# Side-chain changes in a minibinder against a UspA domain-containing protein

The binder covers a largely nonpolar surface of a UspA domain-containing protein from Bacteroidota, formed by a proline-containing loop, the helix that follows it, and a neighbouring strand and helix. All structures and effects on binding described here are computed, and none is measured.

Target sequence: MKKILIPTDFTVKSLILVRETIEQATEEKIQIVLVHGIQPPSSITELLFFSKSKLINSLQTEEFINACKLIKSKYQSRISSMYVDIIMGNNRSYFHNYLTGNQIDEIYFPLNYKMAVKHPLSFDIIHLLKKCPIKSTALDCLQNPVNINAETEQISDLFFTKLQTVNLHEA

Starting binder, 74 residues: MSREMLLQMFRVVIEMNQEYGLSKKLRKKLIKDIYEIILKNVGGDKEKAKKLFDELAKEVEEEYGVGFEELLEN

The predicted pose of the binder on its target:
Amino acid sequence: MKKILIPTDFTVKSLILVRETIEQATEEKIQIVLVHGIQPPSSITELLFFSKSKLINSLQTEEFINACKLIKSKYQSRISSMYVDIIMGNNRSYFHNYLTGNQIDEIYFPLNYKMAVKHPLSFDIIHLLKKCPIKSTALDCLQNPVNINAETEQISDLFFTKLQTVNLHEA
Amino acid sequence: MSREMLLQMFRVVIEMNQEYGLSKKLRKKLIKDIYEIILKNVGGDKEKAKKLFDELAKEVEEEYGVGFEELLEN
Repeated sequence: MKKILIPTDFTVKSLILVRETIEQATEEKIQIVLVHGIQPPSSITELLFFSKSKLINSLQTEEFINACKLIKSKYQSRISSMYVDIIMGNNRSYFHNYLTGNQIDEIYFPLNYKMAVKHPLSFDIIHLLKKCPIKSTALDCLQNPVNINAETEQISDLFFTKLQTVNLHEA
Repeated sequence: MSREMLLQMFRVVIEMNQEYGLSKKLRKKLIKDIYEIILKNVGGDKEKAKKLFDELAKEVEEEYGVGFEELLEN
């Protein structure tokens, strides 16, 4: 089963990448891993008590969690699994080992999108994704939506484009 | 600090490096942190600290099959 890596900044807007990936993928079922870059803690005591699950939970807003649940429900027939993961450090060799070790088959990444900074140690992994040796697809789907209030990023943004697509097919 | 917790500090450096690929600078910093904690744990006695550090490091190296000298240099 194909596993696809998609970068996330824990915003609802970034989850549009998931919808667009599903719409372009030809496979009946796919696995999705949403990946965020975090620089590792710089002290042994922070590292000793580091918990990936606690960090992921602290970065997820209620809106992001609910949007993930809705996407999983709406695309239940297409998504075998979708989970969030962290990569630490900007090392290309270990990033390539991450891809192999997690059996990542493809990458979908955004064009013209600046990731939101949610944590002091967060970093944008886009440069790792663009120079990766596995198959990748660039998506230009996060461009500025003209008519939506950015202060209230909404789950409706995920469904707005979908409704337009359905209407076109009905006509 | 207990002997088991000191061992766990060495283990977590290896485990985090294997999973995430820690930079050489960070690996050096983390190993230095462990030494400073051991030194404090033995009341500042540098000879006791070195002996305990080497003993614990060797035990973890045997457990994981990974040398800390190599980890600090690569």

Initially, the binder's first helix lays M9, V12 and M16 along target I44, L47 and L48. Its second helix gathers L30, D33 and I34 around target I44, while K29 and D33 hydrogen-bond to the backbone of target S42 and I44, respectively. Each step is compared with the parent sequence, the best design up to that point.

Step 1. Combining K29Y, L30N and I37L renders the binder far less potent in the prediction. The variant has no reliable placement, so its contacts are unknown. Plausibly, tyrosine cannot replace the lysine's bond to target S42, and polar asparagine suits target I44 and L47 poorly.

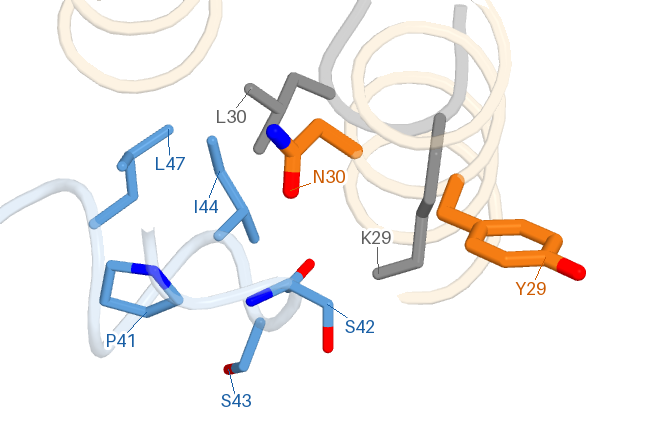
L30N and K29Y near target S42, I44 and L47, with old side chains gray, new ones orange and target residues blue. Here and below, any dashes link polar atoms that lie close in one sampled model; some don't hold up in repeat predictions, and the text doesn't count them.

Step 2. What N17Q, K29M and D33A are predicted to do is sharply reduce binding. Again no dependable arrangement emerges. Binder N17 only grazes target Y94, so the likelier cause is removing the polar groups that bond to the backbone of target S42 and I44.

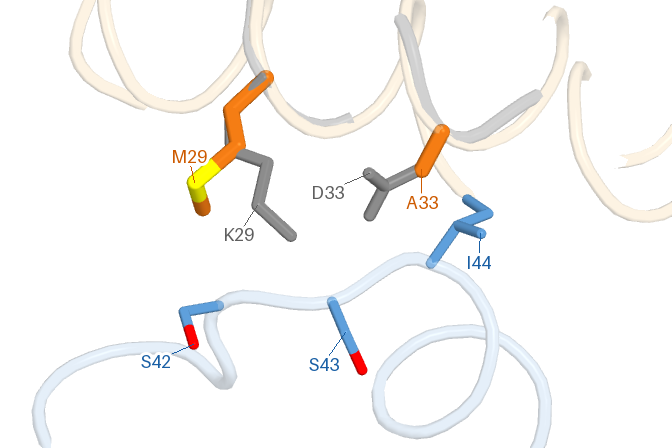
D33A and K29M, laid onto the parent's pose, beside target S42, S43 and I44.

Step 3. The complex bearing Q8R and G21L is predicted to be tighter than the parent's. Where glycine offers no side chain, L21 rests against target M88 and Y94, whereas R8 has less contact with target L48 than glutamine does. Binder M16 and Y20 leave target M88, and Y20 gains a backbone hydrogen bond to target N91. Added nonpolar burial by L21 probably explains the gain, although it is not tested alone. Both changes are carried forward.

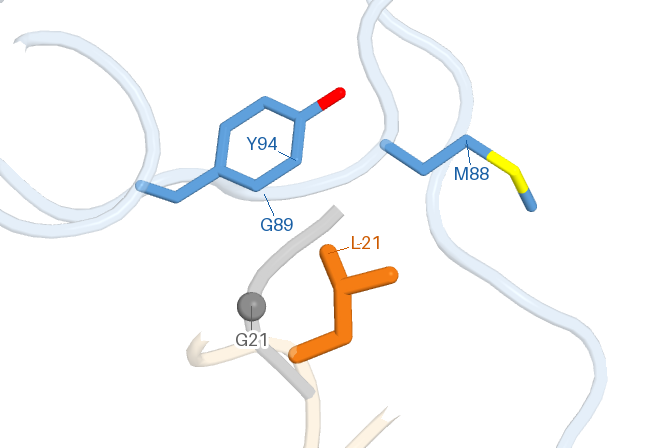
G21L beside target M88, G89 and Y94.

Step 4. Predicted binding strength with L21A and D33S is lower than the parent's. Alanine keeps target Y94 and makes a backbone bond to N91, but loses M88. Serine only brushes target I44. Both shorter side chains appear to give up useful contact, and the parent is retained.

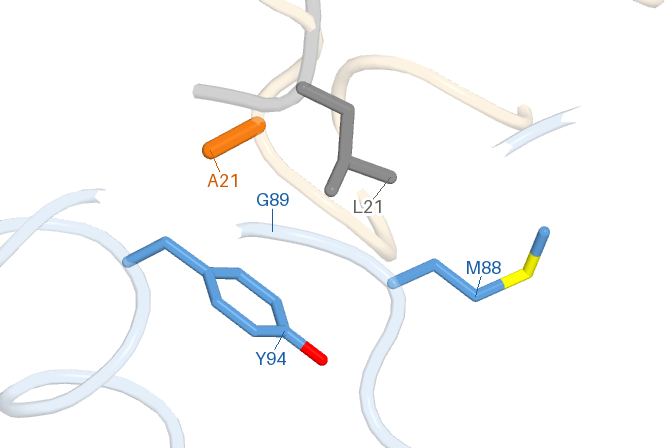
L21A beside target M88, G89 and Y94.

Step 5. R8Y, M16N and Y20R together render the binder much less potent, as modelled. Its position on the target becomes uncertain. In the parent, M16 covers target P40 and L47, and Y20 lies against S93, Y94 and N97; polar or charged replacements probably fit these sites less well.

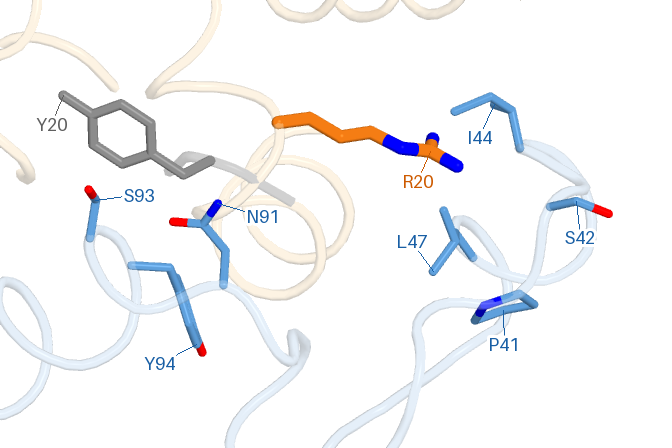
Y20R with target residues including N91, S93 and Y94.

Step 6. The computed effect of M5L, M9L and K46E is to boost binding. L9 keeps the methionine's contacts with target I44 and L48, L5 keeps L48 but loses F49, and binder V12 gains I44. Binder position 46 stays clear of the target throughout. Leucine, being less flexible than methionine, may cost less to order, but the contacts do not clearly explain the gain. All three changes join the parent sequence.

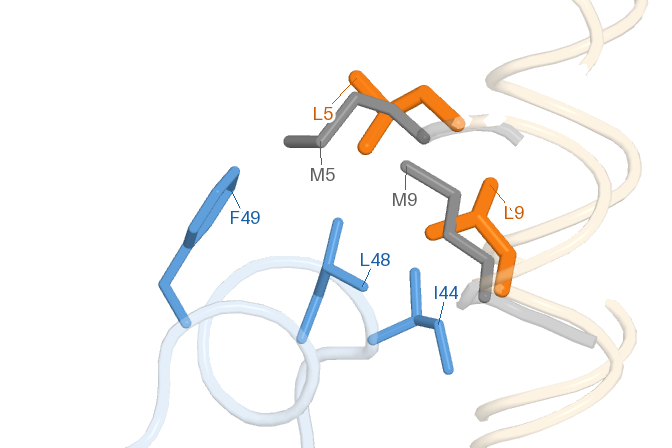
M9L and M5L beside target I44, L48 and F49.

Step 7. With E19G and Y20R, the complex is expected to be far looser. Arginine hydrogen-bonds to target S93 and stays against Y94, but loses the tyrosine's contact with N97. Position 19 is peripheral before and after, though glycine may destabilize the binder's helix. The new bond evidently does not compensate, and the parent stands.

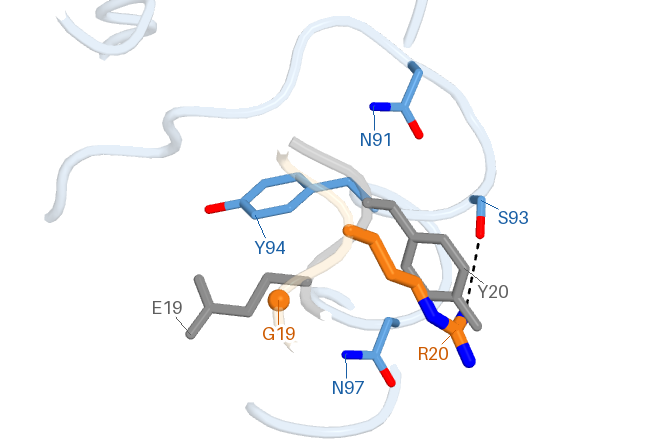
Y20R and E19G near target N91, S93, Y94 and N97.

Step 8. Modelled binding strength for the V12L and E19D variant falls below the parent's. D19 forms a salt bridge with target K52, and L12 keeps L47 and L48 but loses I44. The whole binder shifts, taking its M16 off target P40 and L47. The larger leucine may force this movement, and neither change is kept.

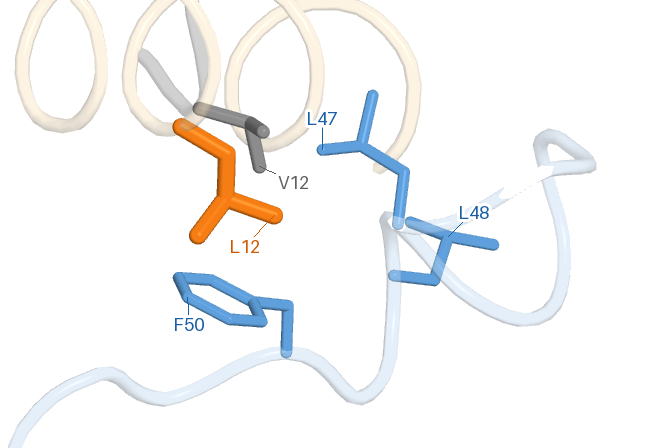
V12L beside target L47, L48 and F50, with the old binder laid onto the new pose.

Step 9. I34L and I37T are predicted to render the binder far less potent. L34 still meets target I44, and position 37 remains marginal. Elsewhere, binder V12 loses target I44 and L48, and L30 loses S43. These isoleucines may hold the helices in register, since local contacts hardly account for so large a drop.

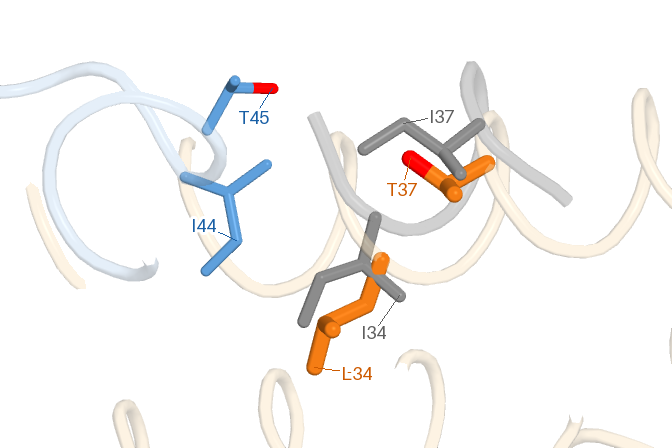
I34L and I37T beside target I44 and T45.

Step 10. What V12A, E19F and L21V do, in the model, is greatly reduce binding. No trustworthy complex is obtained. Shortening V12 probably leaves a gap over target I44, L47 and L48, and valine at 21 may fall short of target M88 and Y94.

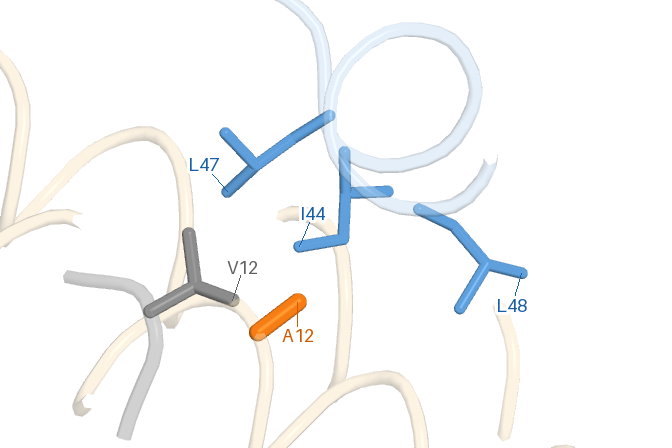
V12A beside target I44, L47 and L48.

Step 11. The complex bearing Y20N and L26Q is computed to be much looser. N20 hydrogen-bonds to target S93 but leaves N97, while Q26 gives up the leucine's contact with target S42. Binder D33 also loses its bond to target I44. Polar amides seem poor substitutes for these larger nonpolar surfaces.

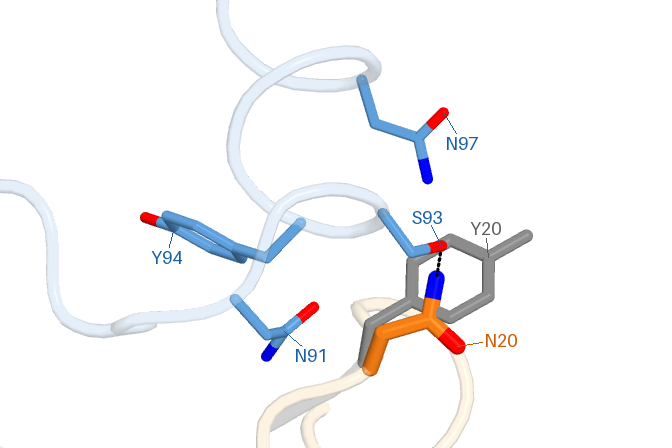
Y20N beside target N91, S93, Y94 and N97.

Step 12. Predicted binding strength with E19R and Y20H is below the parent's. Histidine stays against target S93 and Y94 and hydrogen-bonds to N97, while position 19 still only skims Y94. The loss is milder than in the arginine and asparagine variants at 20, perhaps because a ring remains, though the accompanying changes differ.

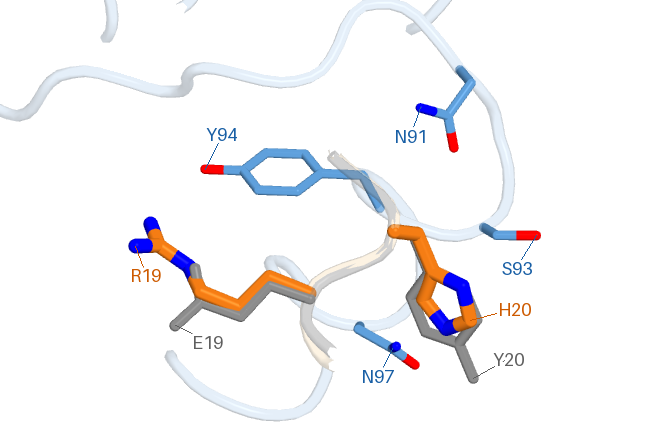
Y20H and E19R near target N91, S93, Y94 and N97.

Step 13. R8V, E19P and I34V render the binder far less potent by prediction. The model cannot place it with assurance. Proline probably distorts the first helix, and the valines may lose the reach of R8 to target L48 and of I34 to target I44.

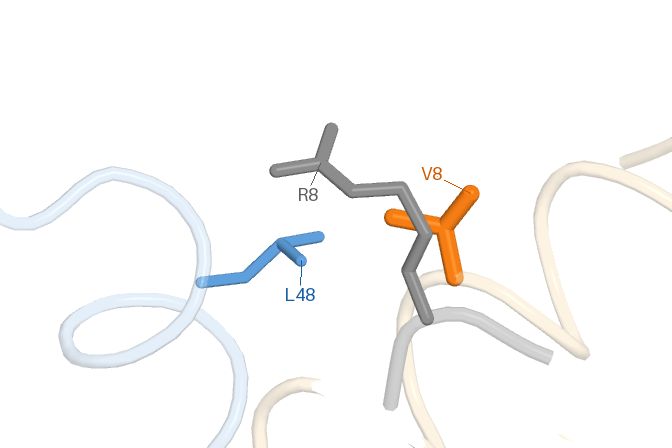
R8V, laid onto the parent's pose, beside target L48.

Step 14. The expected effect of L21H and K29V is a large reduction in binding. H21 leaves target M88 for N97 and hydrogen-bonds to N91 and S93. Valine cannot make the lysine's bond to target S42, and binder Y20 loses its bond to N91. The histidine's polar contacts apparently do not repay these losses.

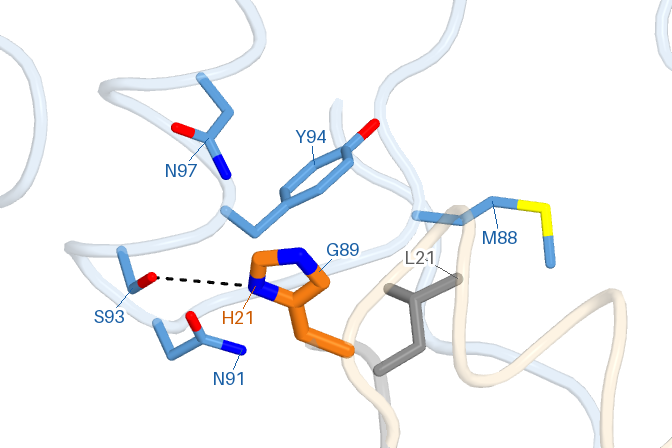
L21H among target M88, N91, S93, Y94 and N97.

Step 15. With R8E and L21F, the modelled complex is far looser. E8 still touches target L48, but F21 moves off M88 to lie on S93, Y94 and N97, and binder V12 loses target I44. As with histidine, a ring at 21 may displace its neighbours, although the charge reversal could also contribute.

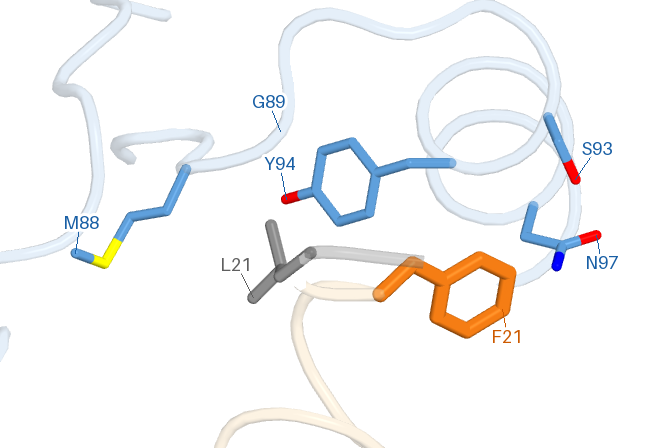
L21F among target M88, S93, Y94 and N97.

Step 16. Binding strength for the L22F and L30Y variant is predicted to exceed the parent's. Whereas L22 makes no lasting contact, F22 spans target P40, L47 and M88. Y30 retains the leucine's contacts with target S43, I44 and L47 and adds a hydrogen bond to the P41 backbone. The backbone bond to target N91 passes from binder Y20 to L21. Both rings plausibly fill unused space, and both are kept.

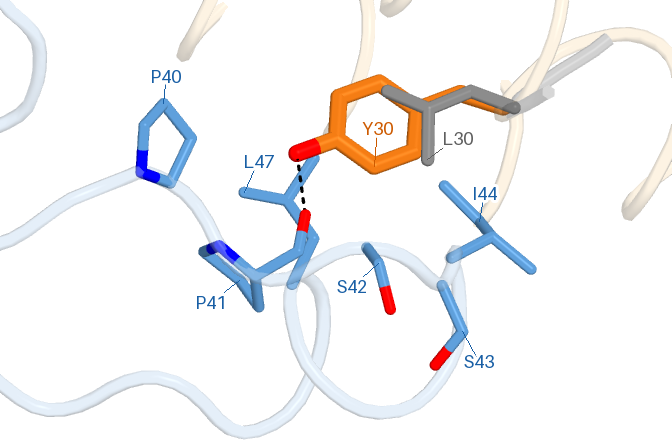
L30Y beside target P41, S43, I44 and L47.

The best design overall carries M5L, Q8R, M9L, G21L, L22F, L30Y and K46E, and is predicted to bind far better than the start, with a well-defined interface.

Final binder: MSRELLLRLFRVVIEMNQEYLFSKKLRKKYIKDIYEIILKNVGGDEEKAKKLFDELAKEVEEEYGVGFEELLEN

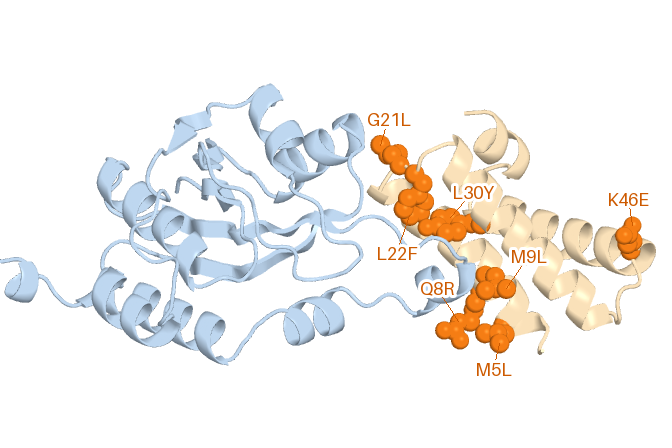
The final complex, with the target pale blue, the binder pale orange and side chains that differ from the start as orange spheres.

The predictions favor close nonpolar cover of target I44, L47 and L48, supplied by binder L9, V12, M16 and I34. They favor phenylalanine at binder position 22 to bridge target P40, L47 and M88, with tyrosine at 20 and leucine at 21 against Y94. Along the target's exposed backbone at P41, S42 and I44, they favor hydrogen bonds from binder Y30, K29 and D33.

Variants that resize V12, replace I34, put polar residues at 16, 20 or 26, or strip the polar groups from 29 and 33 all fare worse in the predictions, as do those with rings at 21 or glycine or proline at 19. Because changes always come in groups, these preferences are inferences. A new hydrogen bond or salt bridge is not predicted to be enough where existing packing is lost.